User: The target is a bacterial response regulatory domain-containing protein, and the design is an 89-residue minibinder.

Target sequence: MGRFFHDHKVSDALRLLCIDNDPANRRLIAEYANILNWSVCLPADLASAKSLAREHTFNAIVMDRDLGADVVGTDIMRELRDGDGPNADTPFLMCTGRQWEEIAAEVQALNLGAYLQKPVSLARFEEAILSILDEQVFYPSNDSVC

Starting design: NFVLFILLYLQEEAEVVKESYIAAGTDDEEEIREAIKERLLDAMREIYDSEDDPDFKELAIQAVLYNVAEDPEFGLDAQEIWDEFLRRR

Structure prediction before any mutation:
Amino acid sequence: MGRFFHDHKVSDALRLLCIDNDPANRRLIAEYANILNWSVCLPADLASAKSLAREHTFNAIVMDRDLGADVVGTDIMRELRDGDGPNADTPFLMCTGRQWEEIAAEVQALNLGAYLQKPVSLARFEEAILSILDEQVFYPSNDSVC
Amino acid sequence: NFVLFILLYLQEEAEVVKESYIAAGTDDEEEIREAIKERLLDAMREIYDSEDDPDFKELAIQAVLYNVAEDPEFGLDAQEIWDEFLRRR
């Protein structure tokens, strides 16, 4: 059984927001979402991304850590969580080129649902999203994770 | 969509290669692995030759490699294959 075929009843309604300033990674995530039959919004700029996150509820948000021009994805995550918008409880997946050792304390301190290092495989992307929707974390193991 | 076609096609092709060797009466796992590796390198070459966007080209090649090579069923070493791709390029 190929790993590209899943039970269609569960995954057909998923809506994701991907906030990433790298057009190549946005295109890759779009391809993965298409394979998985998931809906994904892929705004090309931060203003559009924030507008989408304030106007619509998403099942999960895929967030790049480094968004350029002194913009850090974790600050955006905090803004959305601390506000009264529709994504205050939405789980976040960090998708970054940074090594786990470099950002583990930040990920754990913010209680982010998942970490994926770029380049992201289809299988790990799918597993991470499904795990955080099941209220489970998805990052490299360490003794401080419950 | 070119990346989508390659991802889906290669996983099915790897199983067909494996099944054809088994059907021919060979159970030489190393020979099967080498055949799958060569098919993967050929696909990576095809992306390299056909994709015009240099940033997406490299990402797409890496994504195809890791999507096939991380499946333990095939027993592939992704770093070995990447190094070989760079050598042949």

How does the design sit?

Advisor: The binder's third helix makes most of the contacts. Phe56, Leu59, Gln62 and Ala63 cover a largely nonpolar patch formed by the target's Ala24, Asn25, Arg27, Leu28 and Pro119. Further along, Asn67 hydrogen-bonds to target Tyr32 and the Leu122 backbone, while Glu70 bonds to target Ser121 and forms a salt bridge with Arg124. Loop residue Glu51 pairs with target Arg27. Near the binder's N-terminus, Asn1 hydrogen-bonds to target Glu31, Leu4 rests on target Ile35, and Leu8 and Gln11 touch target Phe4.

All structures and outcomes here come from comparing computed models, not from measurements. Each round's substitutions are made in the parent, the best design so far.

User: What does Asn1Gly do in the first round?

Advisor: Predicted binding is about the same, so the parent stays. Asn1 rests against target Glu31 and hydrogen-bonds to it. Glycine has no side chain but bonds to Glu31 through its backbone, which may be enough.

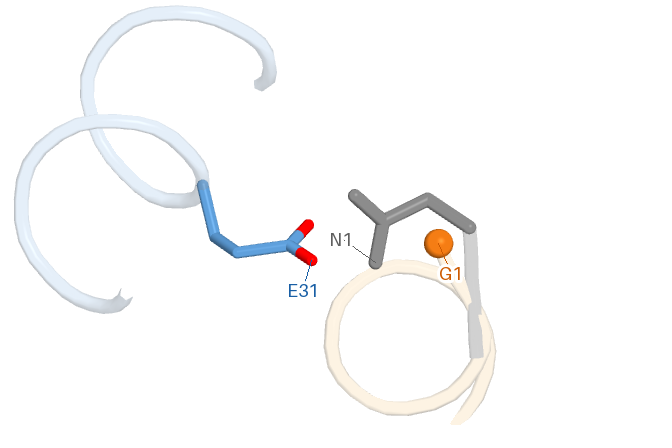
Asn1Gly beside target Glu31, with the old side chain gray, the new residue orange and target residues blue. In every panel, a dashed line is a polar contact in that particular model; the discussion ignores those that don't recur across predictions.

User: And Gln11Glu, in the first helix?

Advisor: It is an equally good predicted binder and is not kept. Position 11 loses its contact with target Phe4, while the binder's Asn67 gives up target Tyr32 and gains a bond to the Ala123 backbone. The Phe4 contact seems dispensable.

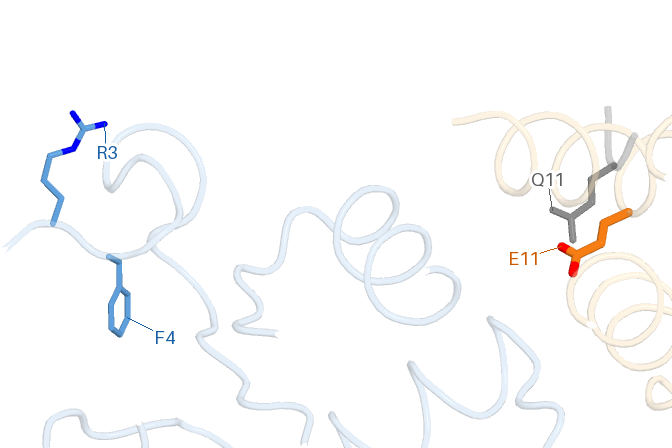
Gln11Glu with target Arg3 and Phe4.

User: What about Glu51Tyr, Phe56Glu, Asn67Ala and Asp71Gln together?

Advisor: That is a far poorer predicted binder, with no reliable placement on the target. The substitutions remove the charge that pairs with target Arg27, the ring over target Ala24 and Leu28, and the amide that bonds to target Tyr32 and Leu122. The binder's Asp71 has no regular contact to lose. Any of the other losses could matter, but they cannot be separated.

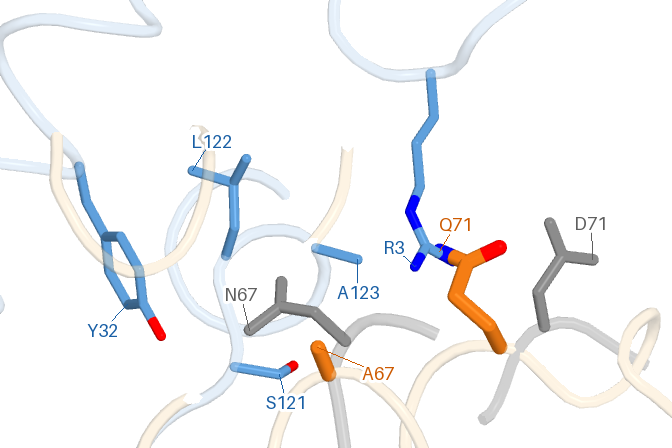
Asn67Ala and Asp71Gln laid onto the parent's pose, near target Tyr32, Ser121, Leu122 and Ala123.

User: How does Glu70Lys fare?

Advisor: It makes a poorer predicted binder and is dropped. Glu70 bonds to target Ser121 and pairs with Arg124, whereas the lysine variant has no dependable pose. Replacing that salt bridge with two neighboring positive charges is a likely cause.

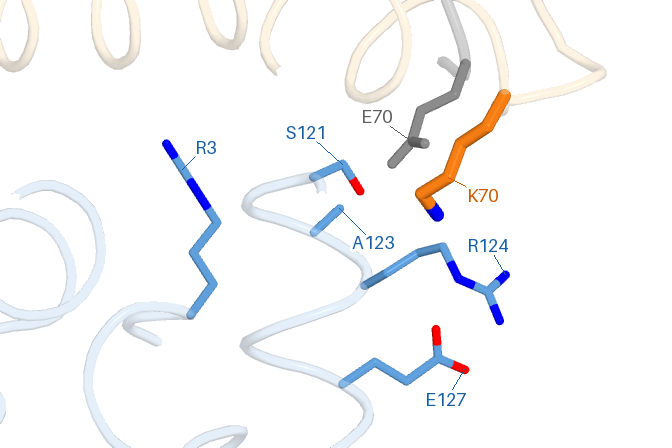
Glu70Lys with target Ser121, Ala123, Arg124 and Glu127.

User: What happens with Ile47Val, in the second helix?

Advisor: The result is a better predicted binder, which becomes the parent. Neither residue consistently touches the target, so the contacts do not explain the gain. The shorter side chain might alter how the binder's own helices fit together.

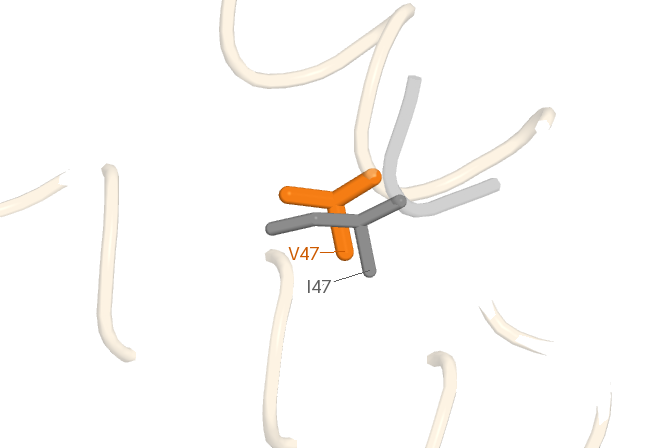
Ile47Val, with no target residue close enough to be drawn.

User: What does Gln11Glu do in this parent?

Advisor: Predicted binding again holds level, and Gln11 stays. Here neither glutamine nor glutamate keeps a contact with the target, so the added charge has no evident partner.

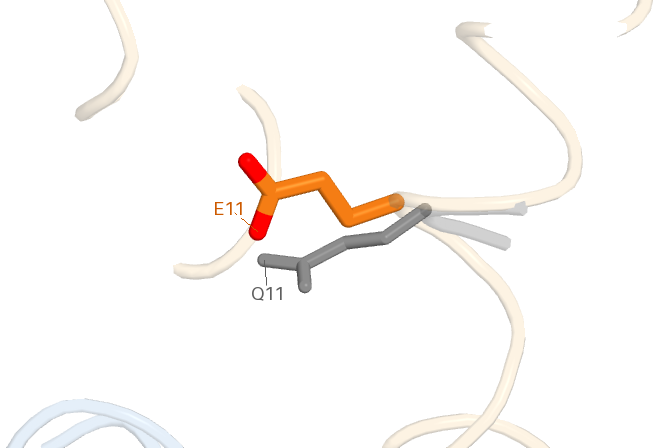
Gln11Glu, with the old binder laid onto the new pose and no target residue near enough to show.

User: And Gln11Ser?

Advisor: This is neither a better nor a poorer predicted binder, so it is set aside. Serine also stays clear of the target. Elsewhere, the binder's Leu59 picks up target Asn25 and its Glu70 settles against target Arg124, without apparent benefit.

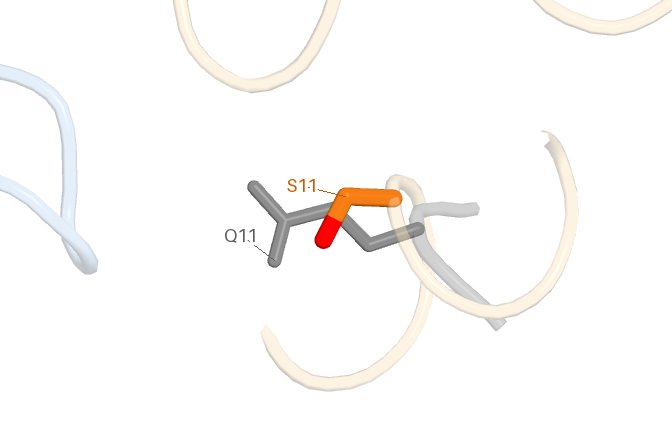
Gln11Ser, with the old binder laid onto the new pose and no target residue within drawing range.

User: The next round combines Asn1Ile, Leu8Val, Asp53Tyr and Phe56Lys. How does it do?

Advisor: The combination is a much poorer predicted binder, and its position on the target is uncertain. In the parent, Asn1 only grazes target Glu31, Asp53 brushes target Arg27, and Leu8 touches target Phe4. Phe56 lies across target Ala24, Arg27 and Leu28, so lysine would bring a positive charge to a greasy patch beside an arginine. That is a plausible culprit, though it is not isolated.

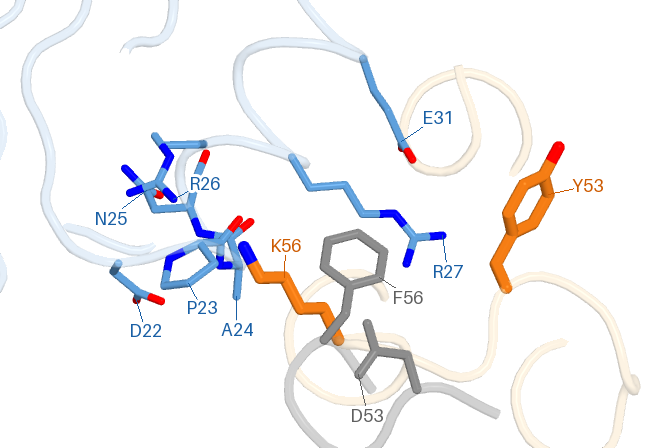
Phe56Lys and Asp53Tyr laid onto the parent's pose, near target Ala24, Arg26, Arg27 and Glu31.

User: What about Phe56Glu, Leu59Val, Ala63Leu and Glu70Gln?

Advisor: These also give a far poorer predicted binder, with no convincing pose. Phe56, Leu59 and Ala63 all contact target Leu28, and they become charged, shorter and bulkier, respectively. Gln70 lacks the charge for a salt bridge with target Arg124. This round cannot divide the blame.

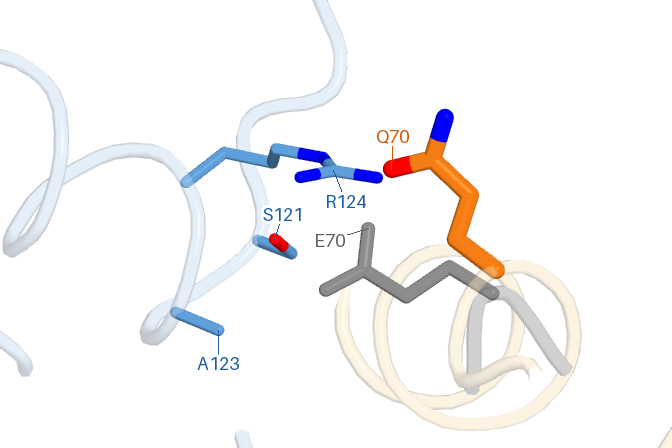
Glu70Gln laid onto the parent's pose, beside target Ser121, Ala123 and Arg124.

User: And Ala63Leu alone?

Advisor: Even alone it makes a far poorer predicted binder, so alanine stays. Its methyl group sits against target Leu28, and with leucine the model finds no trustworthy pose. There is probably no room for a larger side chain where the helix lies so close. This substitution could be enough to account for the previous round.

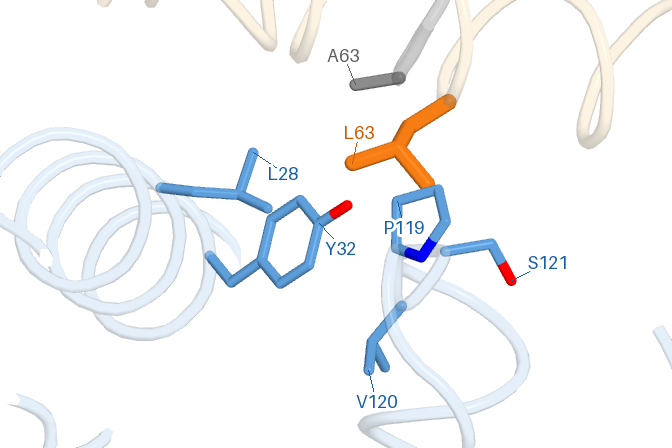
Ala63Leu among target Leu28, Tyr32, Pro119, Val120 and Ser121.

User: What does Leu59Ile do?

Advisor: It yields a poorer predicted binder and is not adopted. Leucine spans target Ala24, Leu28 and Pro119. Isoleucine, which branches nearer the backbone, keeps the first two but misses Pro119, while the binder's Glu70 gains contact with target Arg124. The shorter reach may be costly in this parent.

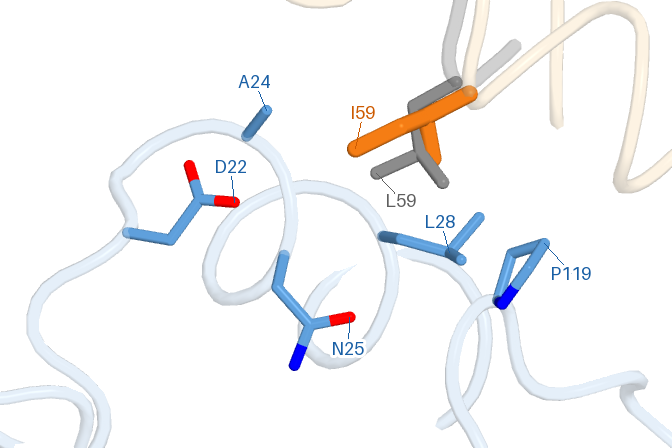
Leu59Ile with target Ala24, Asn25, Leu28 and Pro119.

User: How about Leu7Pro?

Advisor: The two are comparable predicted binders, and the parent stands. Leu7 only skims target Tyr32, and proline makes no lasting contact, so little is lost. Proline often disrupts helices, but no penalty shows here.

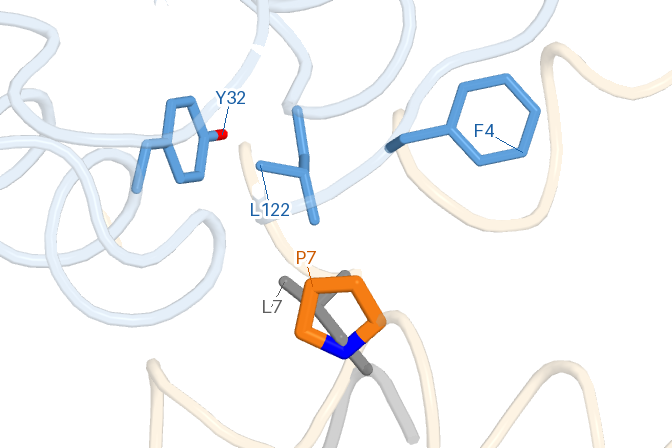
Leu7Pro near target Phe4, Tyr32 and Leu122.

User: What comes of Glu12Arg?

Advisor: A far better predicted binder, and the new parent. Neither side chain holds a contact with the target, but the pose shifts. The binder's Asn1 now hydrogen-bonds to target Asn34 and the Glu31 backbone and leans on Ile35. Meanwhile Glu51 loses its salt bridge to target Arg27, and Asn67 its bond to target Tyr32. The charge reversal seems to act indirectly, and the contacts do not reveal how.

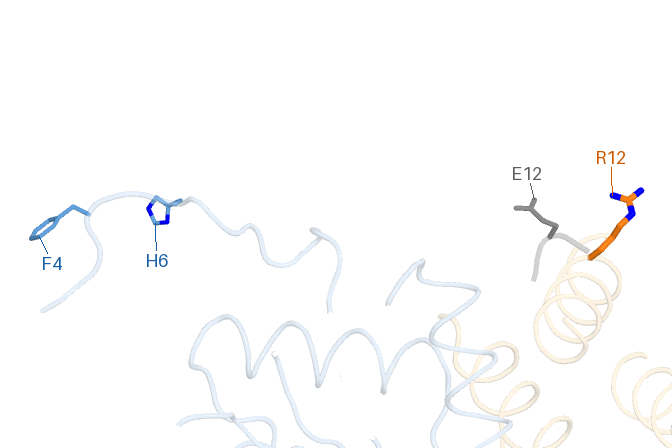
Glu12Arg with target Phe4 and His6.

User: And Asn1Ser, Ile6Val, Gln11Glu and Ser50Phe in one round?

Advisor: Together they make a better predicted binder, and all four carry forward. Ser1 hydrogen-bonds to target Glu31 but gives up the asparagine's contacts with Asn34 and Ile35. Positions 6, 11 and 50 have no steady hold on the target before or after. The binder's Glu51 takes over from Asp53 as the partner of target Arg27, and its Val3 leaves target Ile35. No single substitution can be credited.

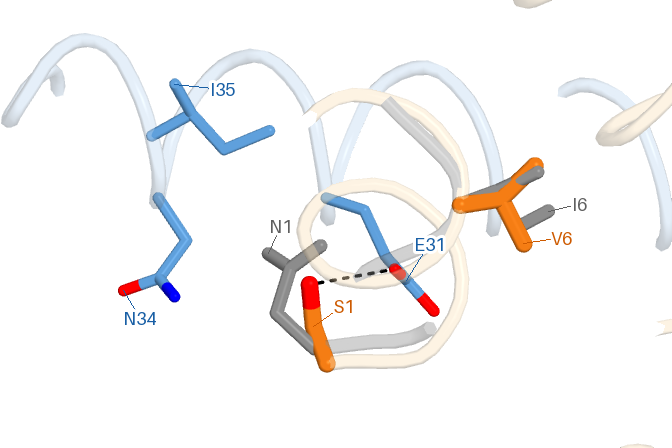
Asn1Ser and Ile6Val with target Glu31, Asn34 and Ile35.

User: What does Phe56Tyr do?

Advisor: It is about as good a predicted binder, and Phe56 is retained. Tyrosine still covers target Ala24, Arg27 and Leu28, though it loses Glu31, as do the backbone hydrogen bonds from the binder's Phe2 and Val3. The shared aromatic ring probably supplies what this patch needs.

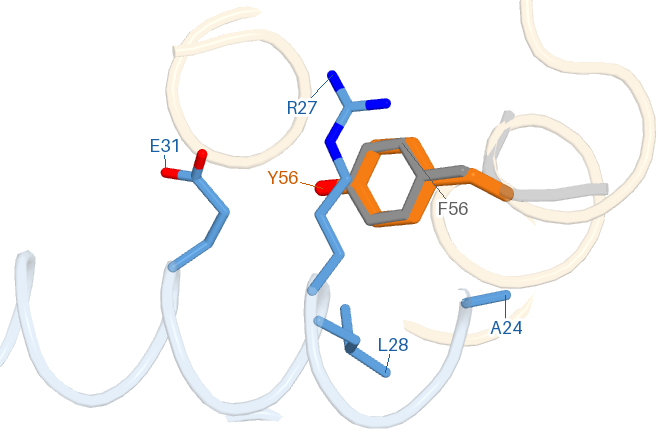
Phe56Tyr against target Ala24, Arg27, Leu28 and Glu31.

User: What about Ser1Asn, Thr26Ala, Val47Ile and Glu51Tyr?

Advisor: Predicted binding hardly moves, so none is kept. Asn1 regains target Asn34 and Ile35, while positions 26 and 47 stay off the interface. Tyr51 loses the salt bridge with target Arg27, but the binder's Asp53 forms one instead, which may compensate. Undoing Ile47Val has no visible cost in this combination.

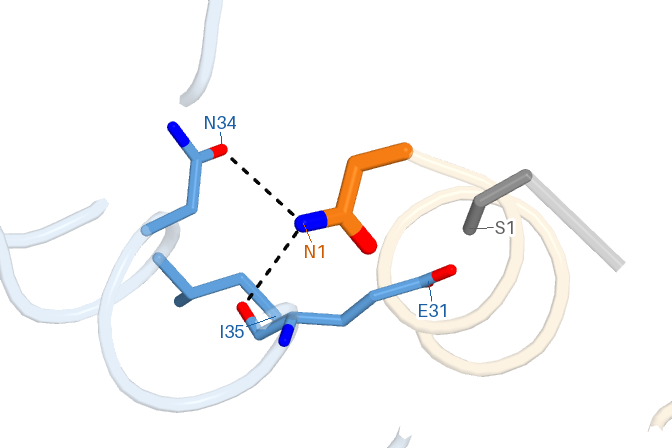
Ser1Asn beside target Glu31, Asn34 and Ile35.

User: And Phe2Leu, Leu4Lys, Phe56Trp and Asn67Gln?

Advisor: This set is a poorer predicted binder, leaving the parent in place. Leu2 lacks the backbone hydrogen bond that Phe2 makes to target Glu31, and Lys4 only grazes target Ile35, where leucine fits against it. Trp56 covers the same target residues as phenylalanine, and Gln67 keeps the bonds to the target's Leu122 and Ala123 backbone. Asp53 again replaces Glu51 at target Arg27. The loosened N-terminal contacts are a reasonable suspect, but no substitution is tested alone.

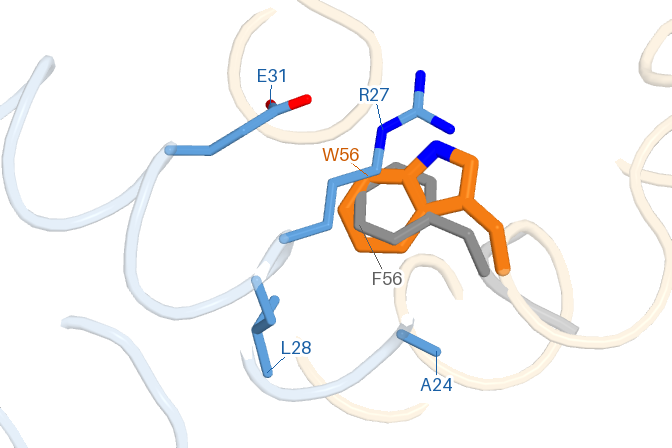
Phe56Trp against target Ala24, Arg27, Leu28 and Glu31.

User: How does Leu59Ile fare in the current parent?

Advisor: This time it is a similar predicted binder, and leucine stays. Leu59 touches target Ala24, Asn25, Leu28 and Pro119, whereas isoleucine keeps only Ala24. Isoleucine thus covers less in both parents but is penalized only in the earlier one, a difference these contacts do not explain.

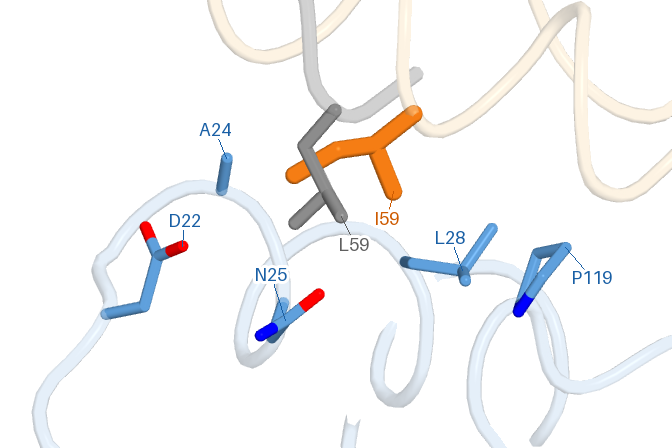
Leu59Ile near target Ala24, Asn25, Leu28 and Pro119.

User: Which design is best overall?

Advisor: The one carrying Asn1Ser, Ile6Val, Gln11Glu, Glu12Arg, Ile47Val and Ser50Phe. It is a far better predicted binder than the start, with a confidently modelled interface.

Final design: SFVLFVLLYLEREAEVVKESYIAAGTDDEEEIREAIKERLLDAMREVYDFEDDPDFKELAIQAVLYNVAEDPEFGLDAQEIWDEFLRRR

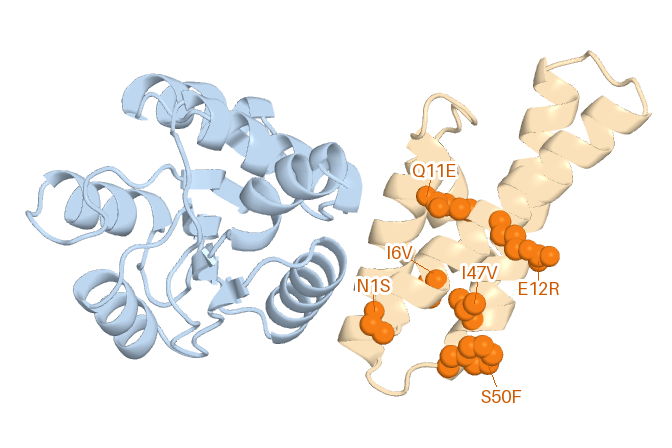
The final complex, with the target pale blue, the binder pale orange and side chains that differ from the start as orange spheres.

User: What does this target want from a binder?

Advisor: The predictions favor a helix laid closely over target Ala24, Leu28 and Pro119. On the binder, that means an aromatic ring at 56, either phenylalanine or tyrosine, leucine as the safer choice at 59, and a small alanine at 63, with Gln62 resting on target Pro119.

Polar contacts flank that core. The favored designs offer Glu70 to target Arg124, Glu51 or Asp53 to target Arg27, and the Asn67 amide to the target's Leu122 and Ala123 backbone. At the N-terminus, Ser1 and the backbone of Phe2 and Val3 bond to target Glu31, while the nonpolar Leu4 covers target Ile35. Arg12 and, less consistently, Val47 help the predictions without touching the target, and position 11 tolerates several polar residues.

The predictions argue against bulk at 63 and a positive charge at 70. A charged residue at 56 or lysine at 4 also looks risky, though those appear only alongside other substitutions.